Biochemist: The target is a DUF3024 domain-containing protein from Vibrio: MAFSEFECARYLKMMEQCVEAIRPPQAIRAQIDFVAEIDNQSLMLYELSSSFSRDGSTQRYPVAKITYVKTKKHWVLYGMRASGKWMKHSTHTLLELAIGTLQADPDSNFFG

The starting nanobody, numbered sequentially along its chain, is: EVQLVESGGGLVQAGGSLRLSCVASGIPFNKFAVAWYRQPPGNERDWVATIYRMRIYIADSVKGRFTVSRDNAKNTLYLQMNSLEPEDTATYYCWDQGSQIWGQGTLVTVSS

Co-folded model of the target and the binder:
């Protein structure tokens, strides 16, 4: 089941606050930035990187996702592995706790 | 009290090298950006180099001549400046994004 329109707006706003807290300073934002999106029952975090391409295209790399598991009524935080597979990091009863964990990056699992 | 203290500036002839240090006290450098800026006499501060998370970004004007590094155990940020030119004459400032604090600066004068 997808989130409601109200849920999407609320959750995206929360993720955007996290993005603002982790964003690089303006001096390097042309080279690296972050964006949050809702995808079905997941809040997605992507790194944006401008490659040296002839058309100046920006590439998007998955960093983390936070998925609501409706049957368990909890949120699961995943990090992207170098293999390209999602790795479960932690489970939280509140979305705020999952986002706080992502932002703190306690073991350098998400941004390093 | 959070402080950033730069050192290593001085007078050097063109073609020479200097290594600047910035020691943070009161709070460690964290996962946010730490950066070097410089202010040439009579001009505004210009960005020089940033370490953001585990990535290094260097201004085009000094790329290939300057390198930046950090030692987390010593809570110190470094700027290695090689092949110095008179245009590199400036007060060099350390900046920590997490605390939003600037150091007091260290003067580098490059004579021809």
């Amino acid at each position: 089941m997808a989130f409601s329109e109200f849920e999407c707006a609320r959750y995206l706003k929360m993720m955007e606050q996290c993005v603002e807290a982790i964003r690089p300073p303006q001096a390097i934002r042309a080279q690296i930035d972050f964006v949050a999106e809702i995808d079905n029952q997941s809040l997605m975090l992507y790194e944006l990187s401008s490659s040296f391409s002839r058309d100046g295209s920006t590439q998007r790399y998955p960093v983390a996702k936070i998925t609501y598991v409706k049957t368990k009524k909890h949120w699961v935080l995943y990090g992207m592995r170098a293999s390209g597979k999602w790795m479960k990091h932690s489970t939280h009863t509140l979305l705020e706790l999952a986002i706080g964990t992502l932002q703190a990056d306690p073991d350098s699992n998400f941004f390093g | 009290e959070v402080q950033l203290v730069e050192s290593g500036g001085g007078l050097v002839q063109a073609g020479g090298s200097l290594r600047l240090s910035c020691v943070a006290s009161g709070i460690p450098f964290n996962k946010f950006a730490v950066a070097w800026y410089r202010q040439p006499p009579g001009n505004e501060r210009d960005w020089v180099a940033t370490i953001y998370r585990m990535r290094i970004y260097i201004a085009d004007s000094v790329k290939g001549r300057f390198t930046v590094s950090r030692d987390n155990a010593k809570n110190t940020l470094y700027l290695q400046m090689n092949s110095l030119e008179p245009e590199d004459t400036a007060t060099y400032y350390c900046w920590d994004q997490g605390s939003q604090i600037w150091g007091q600066g260290t003067l580098v004068t490059v004579s021809s």

Structural biologist: Nothing here is measured; every structure and every effect on binding is a model's prediction.

Biochemist: What does Y57W do in the nanobody's CDR2?

Structural biologist: It is predicted to be highly damaging. Tyr57 lies against the target's Ile28, Gln31 and Ile32, whereas the tryptophan mutant has no reliable binding arrangement. The larger double ring may fit that surface poorly. The starting design remains the incumbent, our best so far.

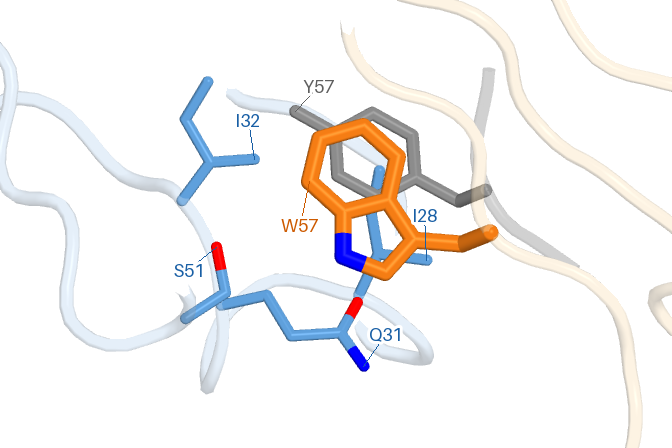
Y57W is shown with target Ile28, Gln31, Ile32 and Ser51, with the old side chain gray, the new one orange and the target's residues blue. The close-ups each come from a single predicted structure, whose polar contacts are dashed; some don't hold up in repeat predictions, and the text doesn't count them.

Biochemist: And Y52K, also in CDR2?

Structural biologist: That is predicted to be severely damaging. Tyr52 hydrogen-bonds to the backbone of target Ile22 and nestles among Arg23, Pro24, Ile28, Ile32 and Phe34. With lysine, the nanobody cannot be placed with confidence. A flexible, charged chain is probably a poor replacement for a flat ring in such largely nonpolar surroundings.

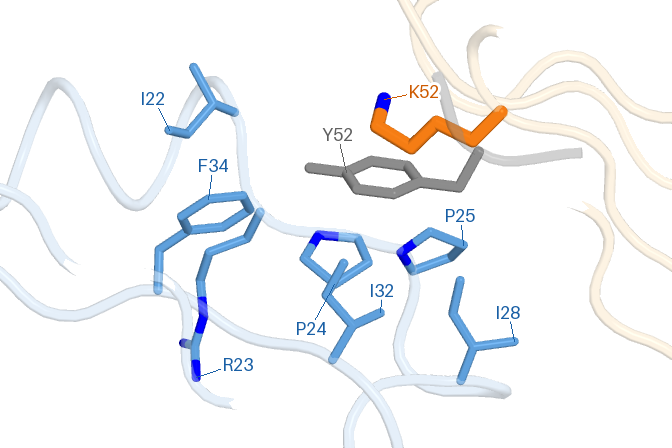
Y52K is overlaid on the incumbent's pose, near target Ile22, Pro24, Ile28 and Phe34.

Biochemist: What about an uncharged residue there, Y52T?

Structural biologist: The prediction is again very damaging, with no dependable complex. Threonine keeps a hydroxyl but holds it close to the main chain, so it presumably cannot span the space that tyrosine fills between the target's Ile22 and Phe34.

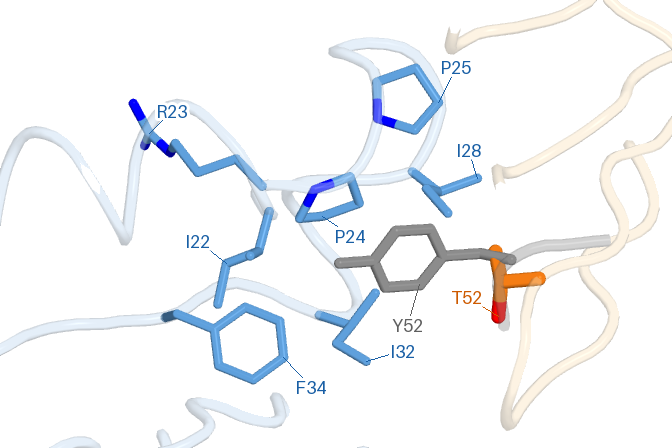
Target Ile22, Ile32 and Phe34 accompany Y52T, laid onto the incumbent's pose.

Biochemist: How does Q97W fare in CDR3?

Structural biologist: It is predicted to be strongly damaging. The nanobody's Gln97 makes a hydrogen bond to the backbone of target Arg23, and with tryptophan the whole docking becomes uncertain. A bulky, rigid indole is unlikely to reproduce the geometry of glutamine's slender arm and terminal amide.

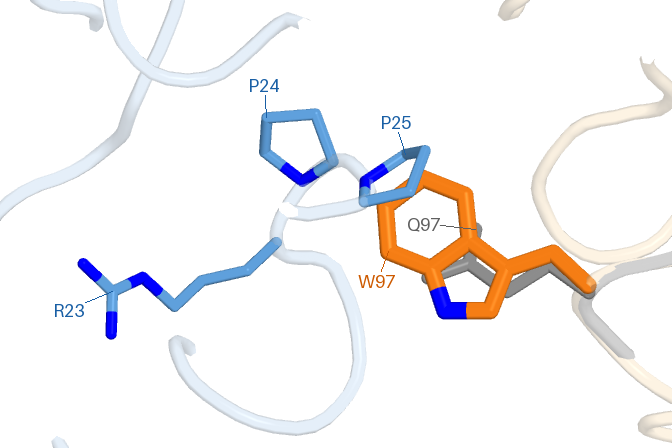
Q97W is superimposed on the incumbent's pose beside target Arg23, Pro24 and Pro25.

Biochemist: Back at position 57, what happens with Y57N?

Structural biologist: This mutant is predicted to be very damaging to binding, and it has no trustworthy pose. Asparagine is small and polar, so it probably leaves uncovered the target's Ile28 and Ile32, which tyrosine's ring helps shield from water.

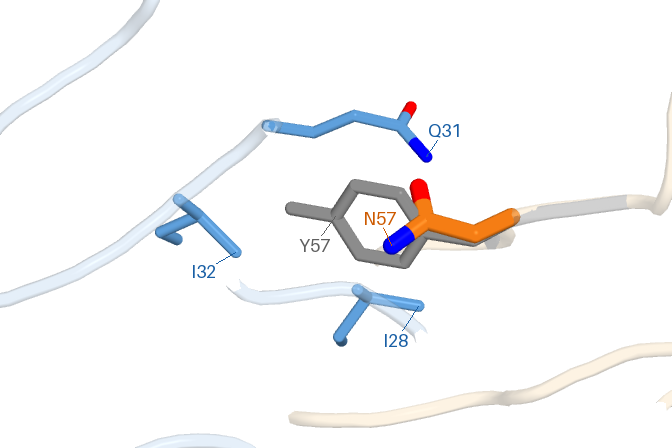
Y57N appears in the incumbent's pose with target Ile28, Gln31 and Ile32.

Biochemist: What does A33N do in CDR1?

Structural biologist: It is predicted to be damaging, though less so than the preceding substitutions. The methyl group of nanobody Ala33 touches target Pro25, while the asparagine mutant's placement is uncertain. My inference is that this close, nonpolar contact leaves little room for an amide that needs hydrogen-bonding partners.

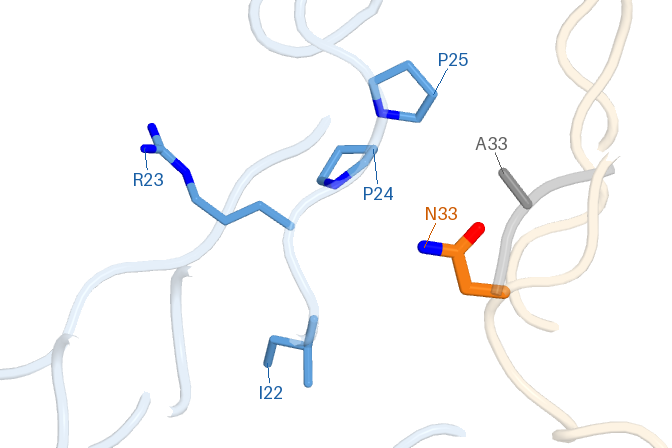
A33N is drawn alongside target Ile22, Arg23, Pro24 and Pro25.

Biochemist: And serine at position 52, Y52S?

Structural biologist: Y52S is predicted to be highly damaging. Tyrosine's contacts give way to an unresolved binding mode. Serine, like threonine, offers a hydroxyl without the ring, which suggests that the target's pocket needs the ring's reach and nonpolar surface.

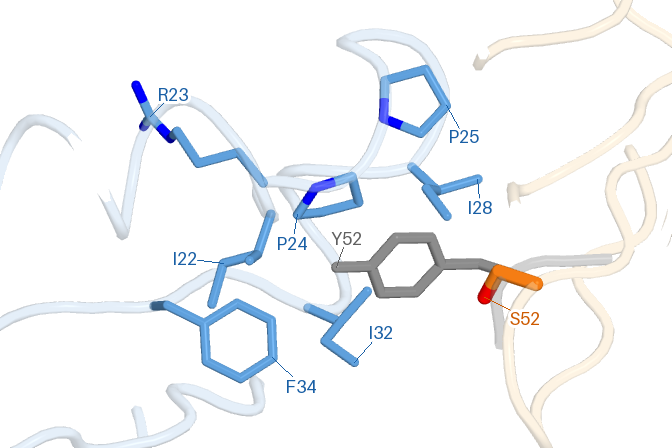
Y52S is set into the incumbent's pose near target Ile22, Pro24, Ile32 and Phe34.

Biochemist: Histidine has a ring. How does Y57H compare?

Structural biologist: The model predicts it to be severely damaging, and finds no convincing fit. Imidazole is smaller and more polar than tyrosine's ring, and may be a poor partner for the target's Ile28 and Ile32. Taken with tryptophan, it suggests that being aromatic is not sufficient here.

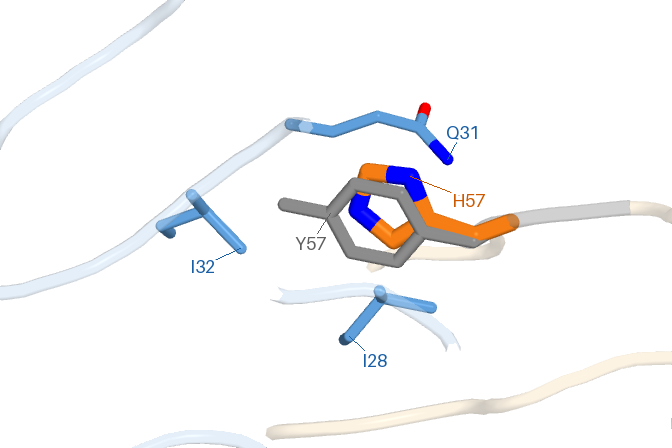
Target Ile28, Gln31 and Ile32 are shown with Y57H, overlaid on the incumbent's pose.

Biochemist: What about a negative charge, with Y52D?

Structural biologist: That substitution is predicted to be very damaging, leaving no credible docking. Target Arg23 is among Tyr52's neighbors, but so are Ile28, Ile32 and Phe34. Burying a short carboxylate among them would probably mean stripping away its water for little return.

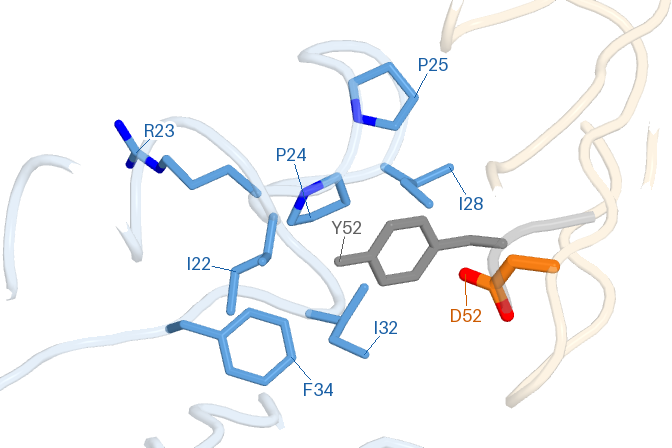
Y52D is placed in the incumbent's pose among target Arg23, Ile28, Ile32 and Phe34.

Biochemist: What comes of A33P?

Structural biologist: It is predicted to be strongly damaging. Where alanine meets target Pro25, the proline mutant yields no well-defined interface. Proline is nonpolar, but it adds bulk, removes a backbone NH and restricts the main chain, any of which could disturb a snug fit.

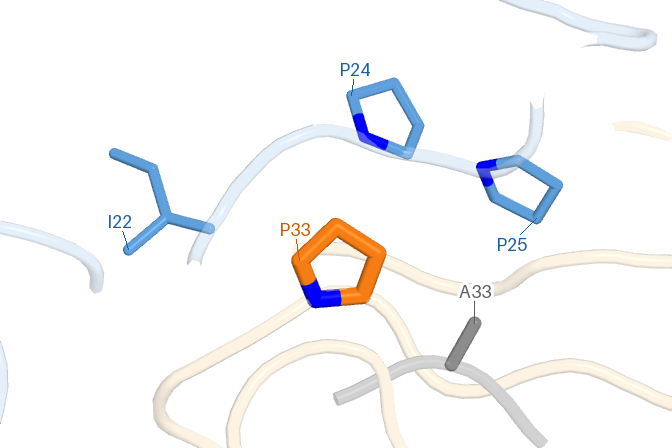
A33P is shown next to target Ile22, Pro24 and Pro25.

Biochemist: And the longer acid at position 52, Y52E?

Structural biologist: Severely damaging is the prediction here too, and the binding mode is again unsettled. Glutamate reaches farther than aspartate but still brings a charge and no ring. Neither charge nor a small hydroxyl-bearing side chain seems able to replace tyrosine's fit against the target.

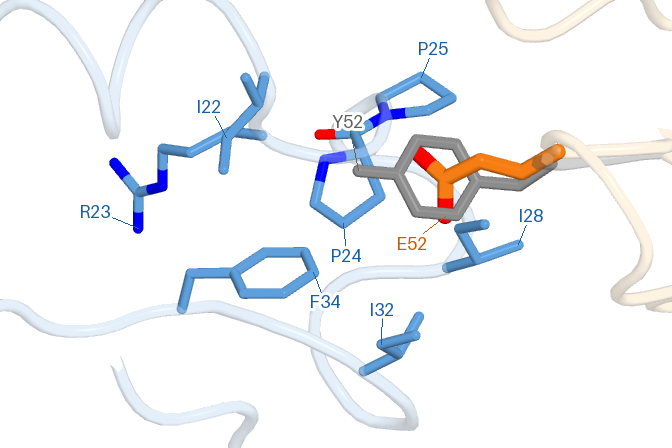
Y52E is superimposed on the incumbent's pose with target Ile22, Arg23, Ile28 and Phe34.

Biochemist: How does Q97V turn out?

Structural biologist: It is predicted to be highly damaging, with no reliable position for the nanobody. Valine's side chain cannot make glutamine's hydrogen bond to the target's Arg23 backbone. Since both a small and a large hydrophobic residue fare badly, a well-placed polar group probably matters.

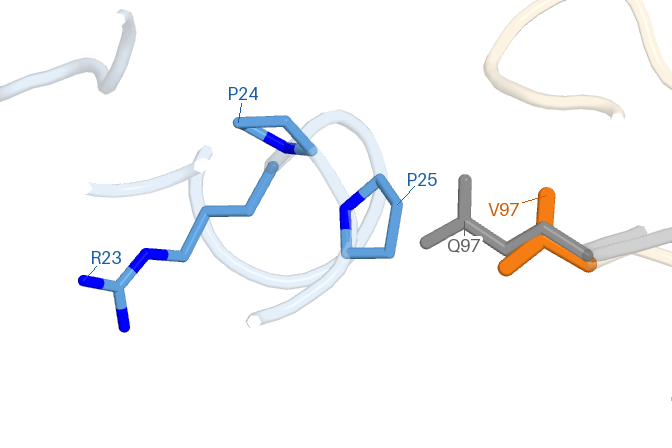
Q97V is laid onto the incumbent's pose by target Arg23, Pro24 and Pro25.

Biochemist: What does Y57F do?

Structural biologist: It is predicted to be advantageous, and this mutant becomes the incumbent. Phe57 rests against target Ile28, Gln31 and Ile32 just as tyrosine does, so the contacts alone don't explain the gain. Plausibly the six-membered ring is the right size, unlike tryptophan, histidine or asparagine, while tyrosine's hydroxyl costs something to desolvate without making a hydrogen bond to the target.

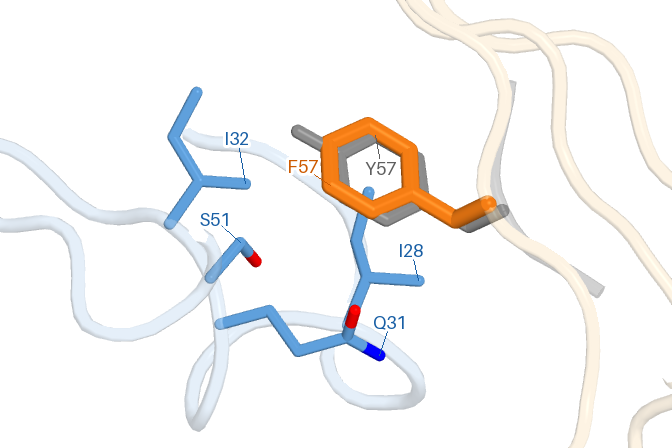
Y57F is drawn with target Ile28, Gln31, Ile32 and Ser51.

Biochemist: With Phe57 carried forward, what about W95F in CDR3?

Structural biologist: The prediction is that it is very damaging. Trp95 leans on target Pro25, but phenylalanine keeps no consistent contact with the target. Elsewhere, nanobody Ala33 loses target Pro25 and Tyr52 loses target Ile28. New contacts appear: nanobody Thr50 meets target Pro25, Phe32 meets target Phe111, and Arg53 hydrogen-bonds to Phe111's backbone. They don't compensate, which suggests that the broad indole helps seat the target's proline-bearing loop.

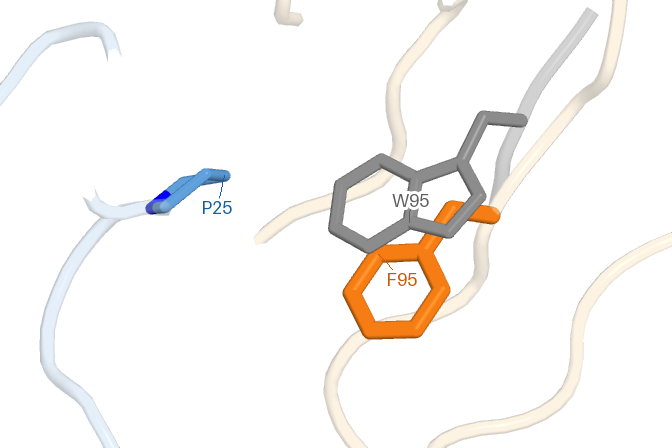
W95F is shown beside target Pro25.

Biochemist: And F32P in CDR1?

Structural biologist: F32P is predicted to be advantageous. The nanobody's Phe32 only grazes target Ala21, whereas Pro32 sits against target Ile22. The compact ring seems to make a more useful nonpolar contact, and it may also stiffen CDR1 in a suitable shape. The incumbent is now Y57F+F32P.

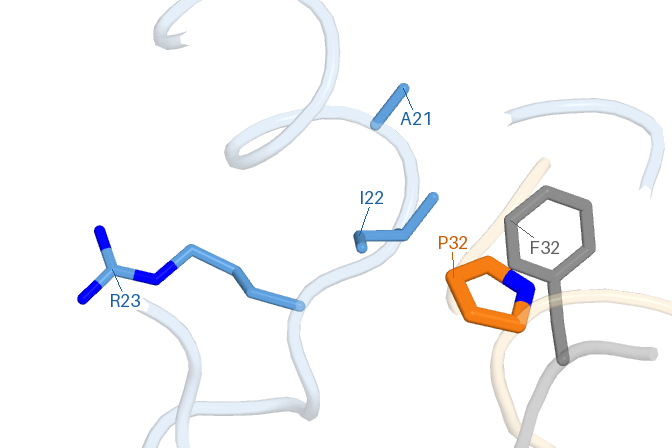
F32P appears with target Ala21, Ile22 and Arg23.

Biochemist: What does reversing a CDR2 charge with R53D do?

Structural biologist: It is predicted to be damaging. Nanobody Arg53 lies against target Phe111, which aspartate hardly reaches. Arginine's long chain and flat end can cover an aromatic ring, so the loss may reflect reduced contact surface as much as the change in charge.

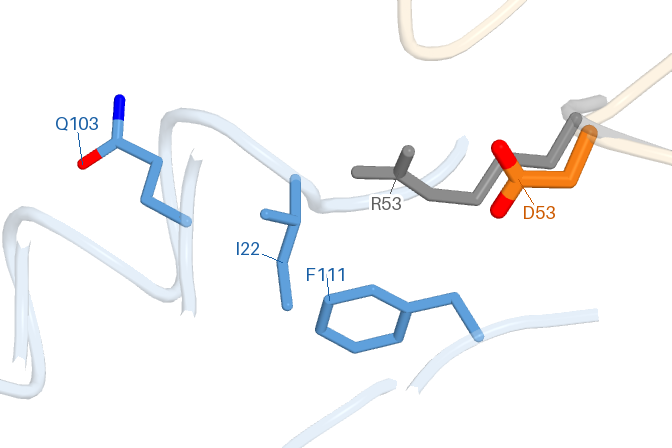
R53D is drawn near target Ile22, Gln103 and Phe111.

Biochemist: How does A33R fare on this background?

Structural biologist: The model has it as severely damaging. Alanine's contact with target Pro25 is replaced by a complex too uncertain to interpret. Asparagine, proline and arginine differ chemically but are all larger than alanine, so limited space is the simplest explanation.

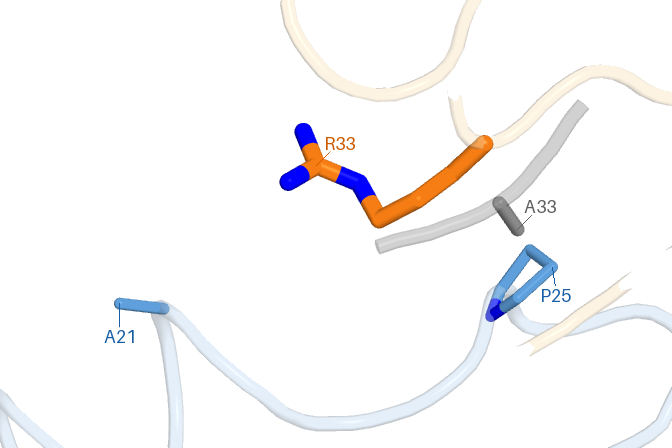
A33R is overlaid on the incumbent's pose with target Ala21 and Pro25.

Biochemist: What about K31L in CDR1?

Structural biologist: It is predicted to be tolerated, with essentially no change, so the incumbent keeps its lysine. Lys31 hydrogen-bonds to the backbone of target Ala104, while leucine makes no lasting contact. Its salt bridge to target Asp105 in the starting design is already absent from the incumbent. The remaining bond apparently adds little, perhaps because water competes for it.

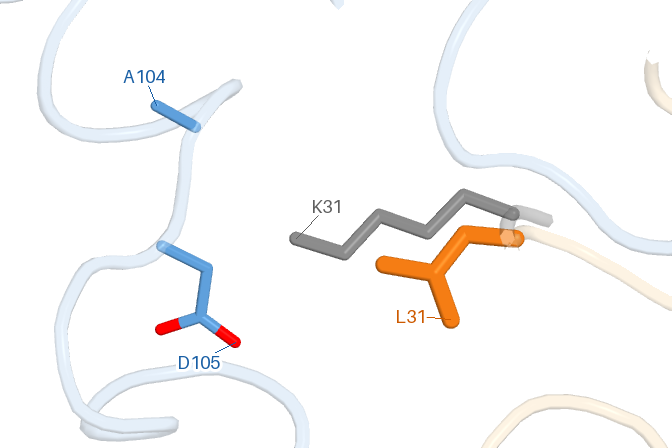
K31L is shown with target Ala104 and Asp105.

Biochemist: And R53Y?

Structural biologist: That is predicted to be advantageous, and it becomes the incumbent. Tyr53 keeps arginine's contact with target Phe111. In addition, nanobody Met54 now touches target Gly112, and Lys31 gains a hydrogen bond to the backbone of target Asp105. Ring against ring may settle the target's C-terminal end better. Together with the aspartate result, this points to a need for a broad side chain more than a positive charge.

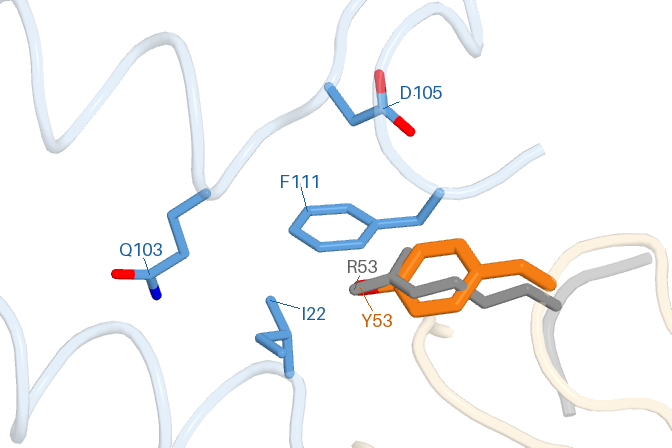
R53Y is drawn with target Ile22, Gln103, Asp105 and Phe111.

Biochemist: Which design is best overall?

Structural biologist: Y57F+F32P+R53Y is predicted to be far better than the start, with a confidently modelled interface. Its sequence is: EVQLVESGGGLVQAGGSLRLSCVASGIPFNKPAVAWYRQPPGNERDWVATIYYMRIFIADSVKGRFTVSRDNAKNTLYLQMNSLEPEDTATYYCWDQGSQIWGQGTLVTVSS

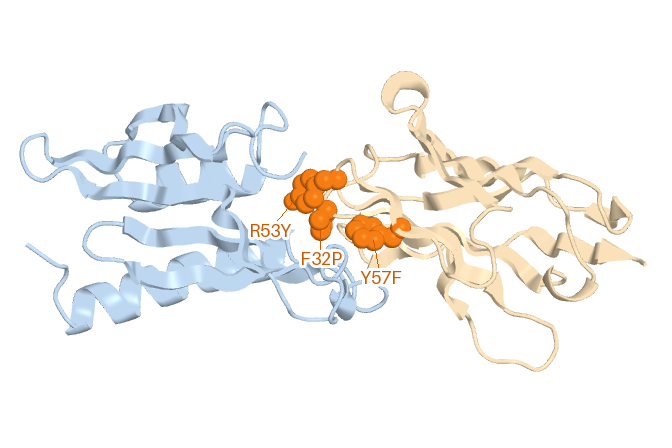
The whole final complex shows the target in pale blue, the nanobody in pale orange and the side chains that differ from the start as orange spheres.

Biochemist: So what does this target want from a binder?

Structural biologist: The predictions favor closely fitted rings over the mostly nonpolar stretch from target Ile22 to Phe34. In the nanobody, that means tyrosine at 52, filling the central pocket and bonding to the target's Ile22 backbone, and phenylalanine at 57, covering target Ile28 and Ile32. Around target Pro25, they favor a small alanine at 33 and a broad tryptophan at 95, with glutamine at 97 reaching the target's Arg23 backbone. Proline at 32 suits target Ile22, and tyrosine at 53 suits target Phe111.

Nanobody Trp47 and Thr50 also contact target Ile28, and Arg55 forms a salt bridge with target Glu47, but these positions are not varied, so their importance is unknown. Position 31 appears more forgiving, at least of leucine.

The predictions argue against small or charged residues at 52, a larger or more polar side chain at 57, added bulk at 33, a smaller ring at 95, hydrophobic replacements at 97 and a short acid at 53.